The target is an Hpt domain-containing protein from Aminiphilus.

Target sequence: MDDGHGENGPAAAVDVEELLSLCDDDGEMLDELLRAFAEDEPRLYGALERAFHAEDFESLAKNAHALKGVLAALAAIPGRDLALALERAGRNANLEEVRRIVPLLREELDRVSRALHVLEGALPHDTSA

Starting minibinder sequence: MSRREKRIYKVIRNAIKLAKRLGFKYKLKVYVDDDDPKYIVAFYNDDGDKLIIYFTKNGVKIEPNGKSKKLLKFLYKVKVLLAVFLGVD

Here is the predicted structure of the unmutated complex.
Amino acid sequence: MDDGHGENGPAAAVDVEELLSLCDDDGEMLDELLRAFAEDEPRLYGALERAFHAEDFESLAKNAHALKGVLAALAAIPGRDLALALERAGRNANLEEVRRIVPLLREELDRVSRALHVLEGALPHDTSA
Amino acid sequence: MSRREKRIYKVIRNAIKLAKRLGFKYKLKVYVDDDDPKYIVAFYNDDGDKLIIYFTKNGVKIEPNGKSKKLLKFLYKVKVLLAVFLGVD
């Protein structure tokens, strides 16, 4: 129970209640959102990682921005915050911050992926159609 | 069909599902000219709320009209679809 201490432990990777509410508990819609993320995340992170190794901070910020938007939409706030921090570090050409945040973002994206995988198939598809 | 076009159809299809549950009707127009929006979908209800989405070559434009709680709820959900399927902020 949150007695004003809800922020003392690690936040959940995904706010599942918010995500389910978005889909109106429609399993087909949820599964489509999850598949789109699974398809896009490796491509976006891969482009981000290549930009990181090339010290191409403009491309890095651009790809971090894209990840931030997707994570926010999926109610994955810890990951969204890391992507935002990385976007800012890229805009400032702050290599030290970029080197610190990139591995943290990788770990959080894995955590988000695991959380979303648990949800795959968790809701019935629309049988009222 | 391109990956982007497949994603646009997923946005439109799911937006229509959400619209139906919130009492919106829709109209979809499809164009083939590269200089114009390829898809325009307009959502509207009997209360005068309206949301138009233009799928252009390089982006998406969203034009809400109205401030009802129902329209704002719908707009939020549409923005989530756009972000996830098309990477639109």

All structures and binding outcomes here are computed predictions, with no affinity measurements behind them.

## Mutant 1: K10L

K10, on the binder's first helix, forms a salt bridge with target E32. The predicted outcome of K10L is a gain of affinity, and this mutant becomes the incumbent, the best design so far.

Leucine gives up the charge pair and packs against E32 instead. A glutamate has a short hydrocarbon stretch behind its carboxylate, and covering it may be worth more here than an exposed salt bridge.

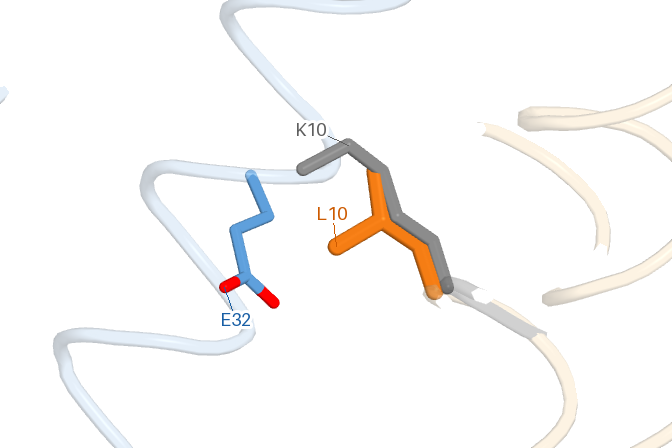
K10L beside target E32, with the old side chain in gray, the new one in orange and the target's residues in blue. In every panel, a dashed line is a polar contact in that particular model; the description keeps to bonds found in a majority of the models.

## Mutant 2: R3K/L18V/Y76L/A83F

On the first helix, R3 pairs with target D40 and L18 rests against target M29. On the second, Y76 grazes target E18 and L22, and A83 grazes target G69, V70 and A73. Together the substitutions are predicted to be very unfavorable for binding, and the incumbent stays.

The mutant has no reliable placement on the target. Phenylalanine may need more room than position 83 offers, but no substitution can be singled out.

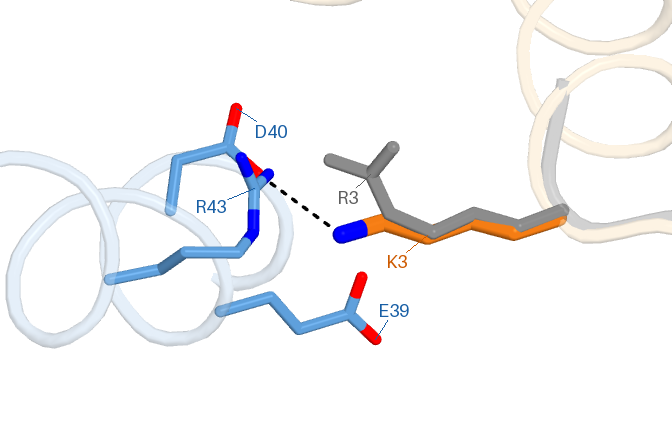
R3K with target E39, D40 and R43.

## Mutant 3: R3Q/R7Y/L18W/V84I

Besides R3 and L18, this changes R7, which lies against target A36 and pairs with E39 and D40, and second-helix V84, which contacts target L33 and L74. Predicted binding is severely impaired, so none is kept.

Again the docking is uncertain. Removing both positive charges facing the target's E39/D40 patch is a plausible cause, though so is the added bulk at binder positions 18 and 84.

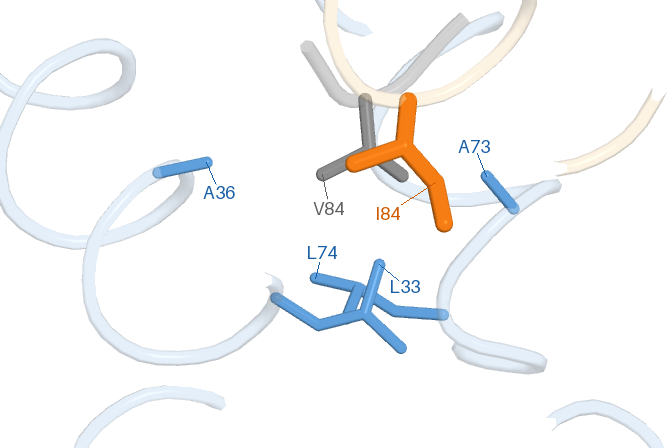
V84I among target L33, A36, A73 and L74.

## Mutant 4: L22R

The binder's L22, on the first helix, makes no consistent contact with the target. With L22R the binder is a stronger predicted hit, and it becomes the incumbent.

The arginine reaches D24 in a target loop and forms a salt bridge, while binder L18 now also packs against D24. The likely benefit is an added charge pair from a position that had no contact to lose.

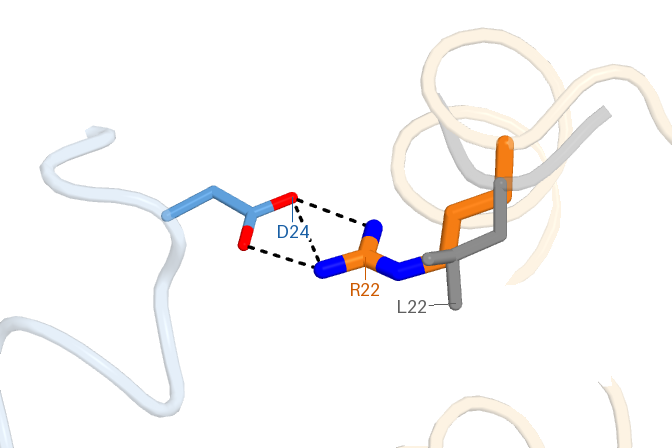
Binder substitution L22R beside target D24.

## Mutant 5: K17R

First-helix K17 pairs with target D26 and E28 and lies against M29. In the modelled complex K17R is an affinity-reducing change, and the lysine stays.

Arginine keeps the salt bridges but loses the M29 contact. Its broad, flat guanidinium group may fit this spot less well, even though the charge is the same.

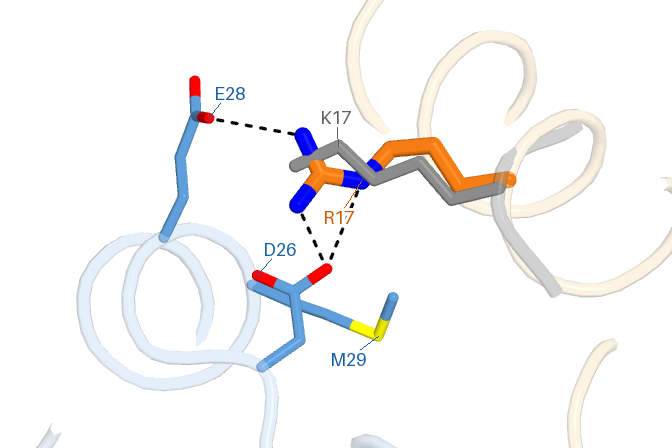
K17R with target D26, E28 and M29.

## Mutant 6: R7W/L10K/N14H/L81A

R7 serves the target's E39/D40 patch, L10 covers target E32, and N14 contacts target M29 and hydrogen-bonds to E32. L81, on the second helix, only brushes target M29 and L33. The prediction is a large loss of affinity, and the incumbent stands.

No dependable complex emerges. Reverting position 10 undoes an earlier gain, but the starting design docked with that lysine, so the other substitutions probably contribute.

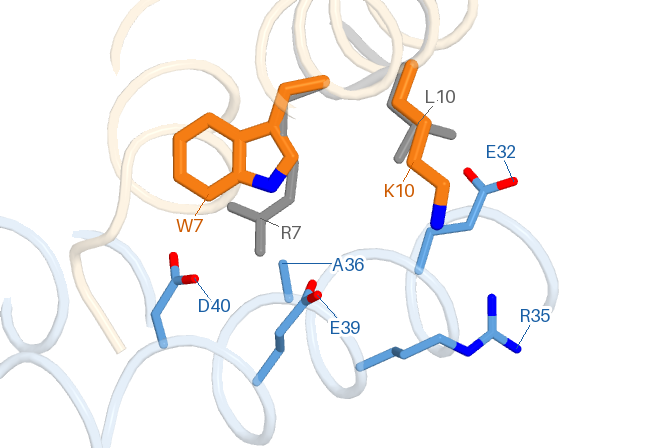
R7W and L10K, laid onto the earlier design's pose, with target E32, R35, A36, E39 and D40.

## Mutant 7: R13H/R21K/L81M/F85Y

On the first helix, R13 pairs with target E28 and E32, and R21 engages both side chain and backbone of target D24. On the second, L81 brushes target M29 and L33, and F85 lies against target E32, L33 and A36. The set is computed to be highly unfavorable for binding and is dropped.

Without a trustworthy pose, contacts cannot explain this. The substitutions look mild, but histidine is mostly uncharged and tyrosine brings a hydroxyl toward a partly nonpolar surface.

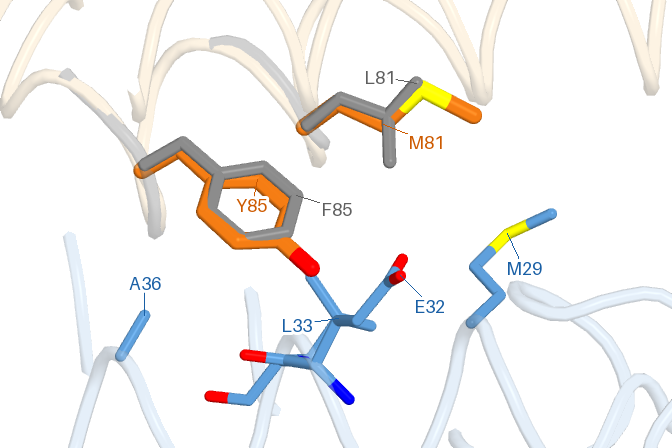
F85Y and L81M, laid onto the earlier design's pose, with target M29, E32, L33 and A36.

## Mutant 8: R3K/R13K/N14F/F85L

R3 pairs with target D40, close to the like-charged R43, and R13 with target E28 and E32. N14 touches target M29 and E32, and F85 touches target E32, L33 and A36. Predicted binding is improved, and all four substitutions pass into the new incumbent.

F14 loses the asparagine's hydrogen bond but spreads across target E28, M29 and E32. K3 behaves as R3 did, K13 retains only E28, and L85 only L33. Binder K17 also leaves M29, so that contact is evidently dispensable in this setting. The ring's broader packing is an attractive explanation for the gain, but this mutant does not isolate it.

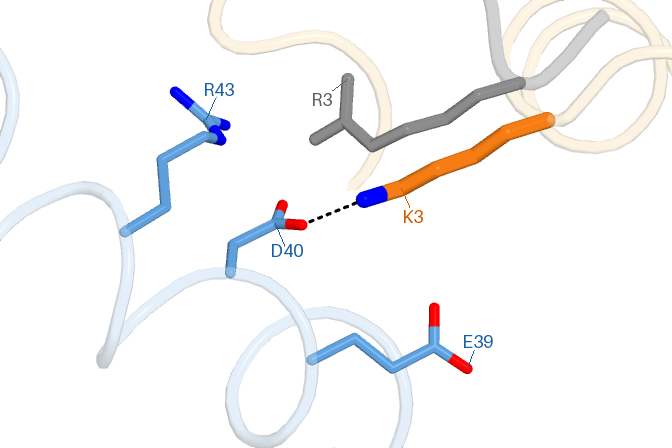
R3K with target E39, D40 and R43.

## Mutant 9: K77R

K77, on the second helix, hydrogen-bonds to the backbone of target S21 and pairs with D24. The K77R binder is predicted to be a hit comparable to the incumbent, which stays.

Arginine preserves both interactions and adds packing against target L22. Either long, positive side chain seems able to do the job.

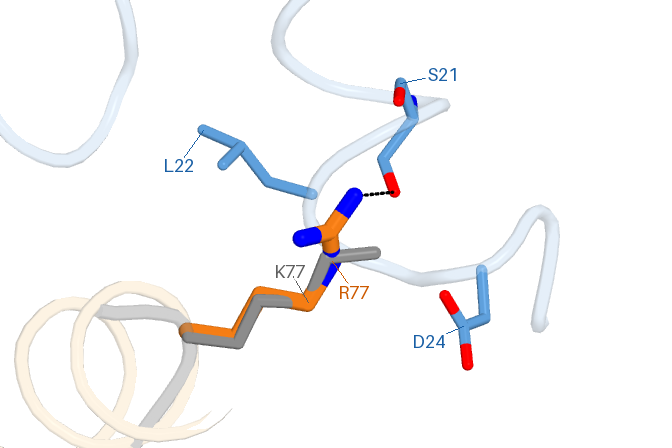
K77R with target S21, L22 and D24.

## Mutant 10: K6R

K6, on the first helix, has no persistent target contact. K6R is affinity-neutral in the prediction and is not carried forward.

R6 forms a salt bridge with target E32 but also comes near target R35, while binder K3 is no longer close to target R43. The new attraction and repulsion may roughly cancel.

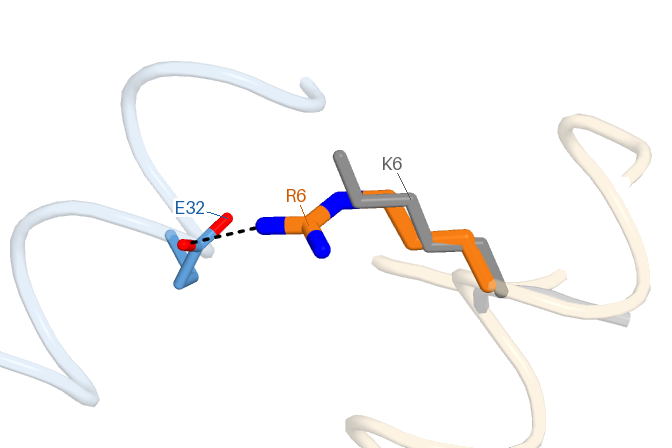
K6R beside target E32.

## Mutant 11: A83T

Binder A83 sits in light contact with target G69, V70 and A73. The predicted outcome of A83T is essentially no change in affinity, so alanine stays.

Threonine packs more fully against the same residues. There is apparently room for it, though burying a hydroxyl or placing a branched residue in a helix may offset the closer fit.

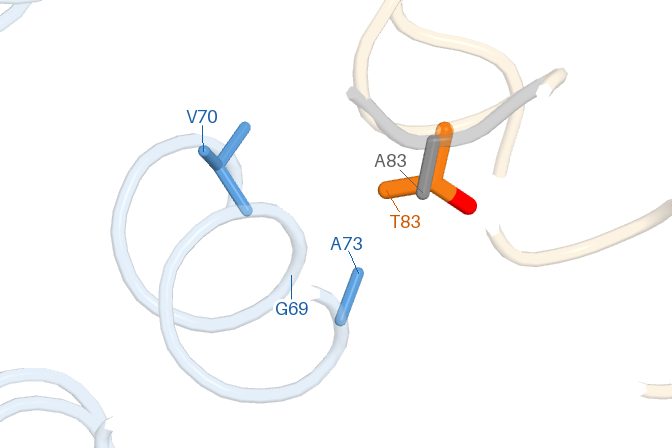
A83T against target G69, V70 and A73.

## Mutant 12: F14L

Binder F14 covers target E28, M29 and E32. F14L is predicted to be strongly unfavorable for binding, and phenylalanine is retained.

Leucine keeps E28 and M29 but no longer packs against E32. Elsewhere, binder R21 gains packing on target D26 and binder V80 loses target A73. Hydrophobicity alone seems insufficient, and the ring's breadth probably helps seat the interface. This supports a role for N14F in the earlier gain.

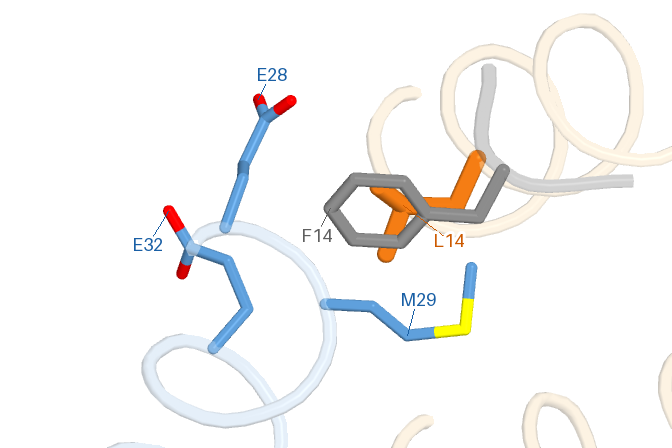
F14L with target E28, M29 and E32.

## Mutant 13: K3N/Y76W/K77N/A83W

K3 pairs with target D40, Y76 now rests on target L22, K77 engages target S21 and D24, and A83 skims target G69, V70 and A73. Modelled binding is greatly impaired, and the incumbent is unchanged.

The asparagines lose the lysines' polar interactions, with N3 only grazing target E39 and N77 target L22. W76 keeps the tyrosine's contact, and W83 packs only against target G69. Lost charge pairing is a likely contributor, although its effect cannot be separated from that of the tryptophans.

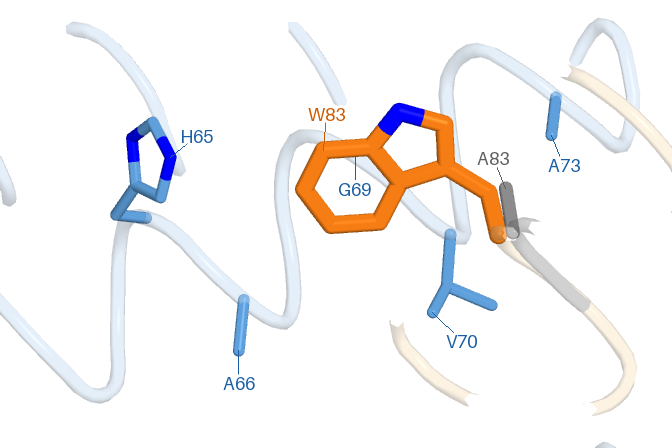
A83W with target H65, A66, G69, V70 and A73.

## Mutant 14: R7I

Binder R7 lies across target A36 and forms salt bridges with E39 and D40. With R7I the binder is a far weaker predicted hit, so arginine stays.

Isoleucine makes no lasting target contact. Binder K3 switches from target D40 to E39, and binder R21 loses its salt bridge to target D26 while gaining a hydrogen bond to the D24 backbone. R7 appears to be an anchor that needs reach and charge, which fits the poor predictions for the mutants containing R7Y and R7W.

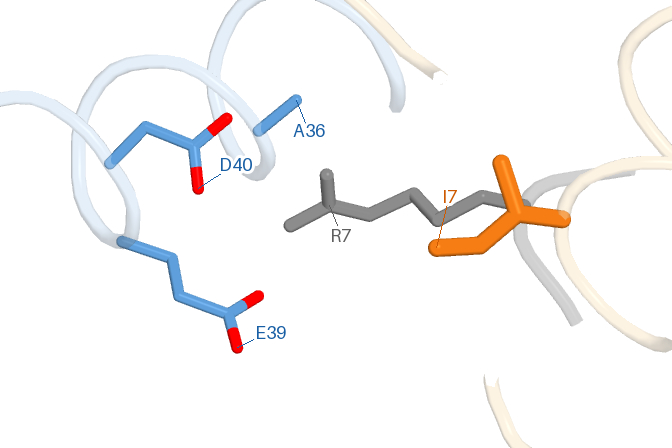
R7I with target A36, E39 and D40.

## Mutant 15: L18R

Binder L18 packs against target D24 and M29. In the computed complex L18R is a strongly affinity-reducing change, and it is not kept.

Locally the arginine looks good, keeping that packing, pairing with target D24 and D26, and hydrogen-bonding to the C23 backbone. Binder K77 also gains a hydrogen bond to the backbone of target L22. However, binder R21 loses its salt bridges to those same aspartates, and V80 loses target A73. R18 probably competes with its neighbor for partners and disturbs the fit.

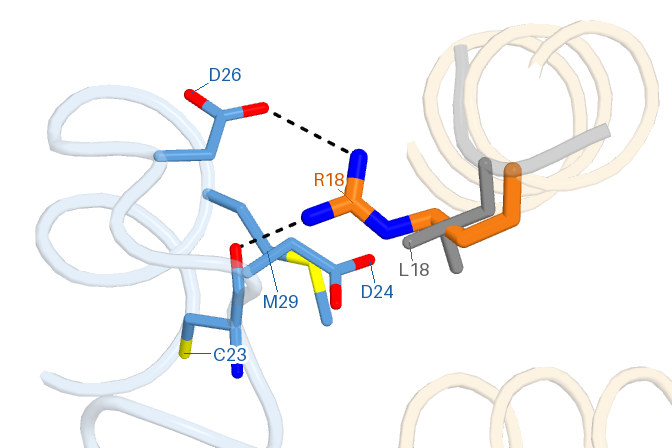
L18R with target C23, D24, D26 and M29.

## Mutant 16: F14R/L18N/R22Y/V80W

Binder F14 and L18 both contact target M29, R22 pairs with target D24, and second-helix V80 sits against target L22 and A73. A large loss of affinity is predicted, and the incumbent remains.

The binder finds no convincing position on the target. Polar residues around M29, a missing charge and a bulky ring in place of valine could each be responsible.

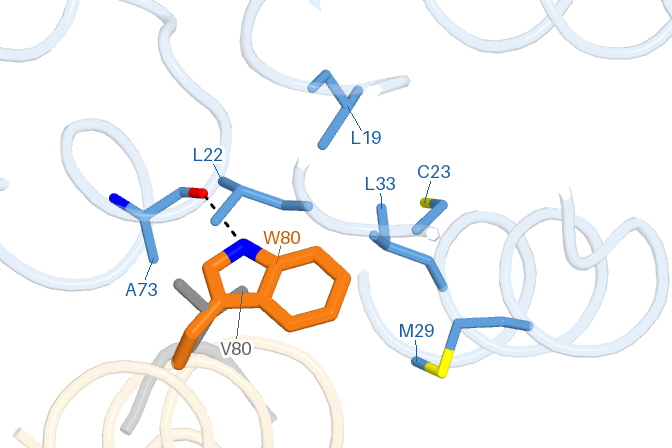
V80W among target L19, L22, C23, M29, L33 and A73.

## Mutant 17: F14W/L18I/R21Y/D89G

F14 spans target E28, M29 and E32, L18 touches target D24 and M29, and R21 pairs with target D24 and D26. D89, in the binder's terminal loop, hydrogen-bonds to target H65. The combination is predicted to be very unfavorable for binding and is discarded.

W14 extends its packing to target D26 and hydrogen-bonds to E32, and binder K13 regains E32. Against this, I18 keeps only M29, Y21 merely grazes D24, and G89 lets go of H65. Binder L10 also loses E32, and K17 loses E28. The weakened hold on the acidic loop may outweigh the new contacts, but the substitutions cannot be judged separately.

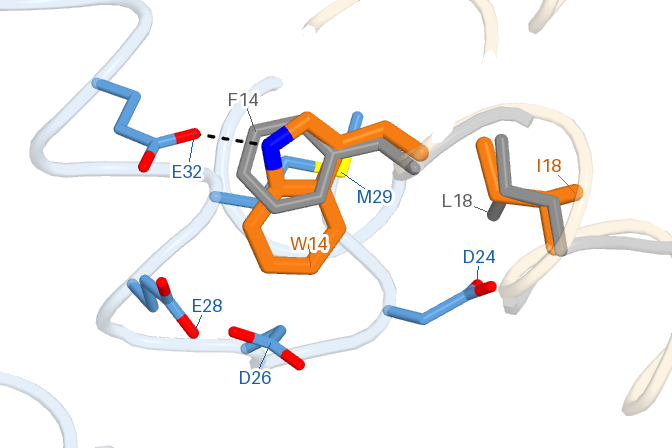
F14W and L18I with target D24, D26, E28, M29 and E32.

## What this target wants

The best design overall is mutant 8, which carries R3K/K10L/R13K/N14F/L22R/F85L and is predicted to bind far better than the start, with a confidently modelled interface.

Final sequence: MSKREKRIYLVIKFAIKLAKRRGFKYKLKVYVDDDDPKYIVAFYNDDGDKLIIYFTKNGVKIEPNGKSKKLLKFLYKVKVLLAVLLGVD

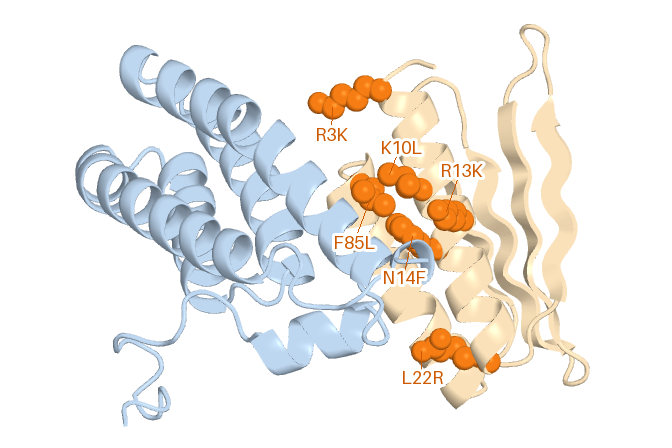
The final complex, with the target in pale blue, the binder in pale orange and the side chains that differ from the start as orange spheres.

The predictions favor long, positive side chains along the binder's first helix, matched to the target's acidic residues. K3 and especially R7 serve target E39 and D40, while K13, K17, R21 and R22 serve target D24, D26 and E28. At position 17 lysine is preferred to arginine, whereas either suits position 77 on the second helix.

Between these charges, the models favor nonpolar residues: L10 over target E32, the ring of F14 across E28, M29 and E32, and L18 against D24 and M29. On the second helix, binder Y76, V80, L81, V84 and L85 cover target L22, M29, L33, A73 and L74, and terminal D89 reaches target H65, though none of these was tested alone. Position 83 accepts alanine or threonine, and large rings there appeared only in mutants with poor predictions.

The predictions argue against removing the charge at position 7, shrinking F14 to leucine, or putting arginine at position 18. Extra contacts did not by themselves improve predicted binding. The added salt bridge that helped, from R22, came without displacing a neighbor or approaching a positive residue on the target.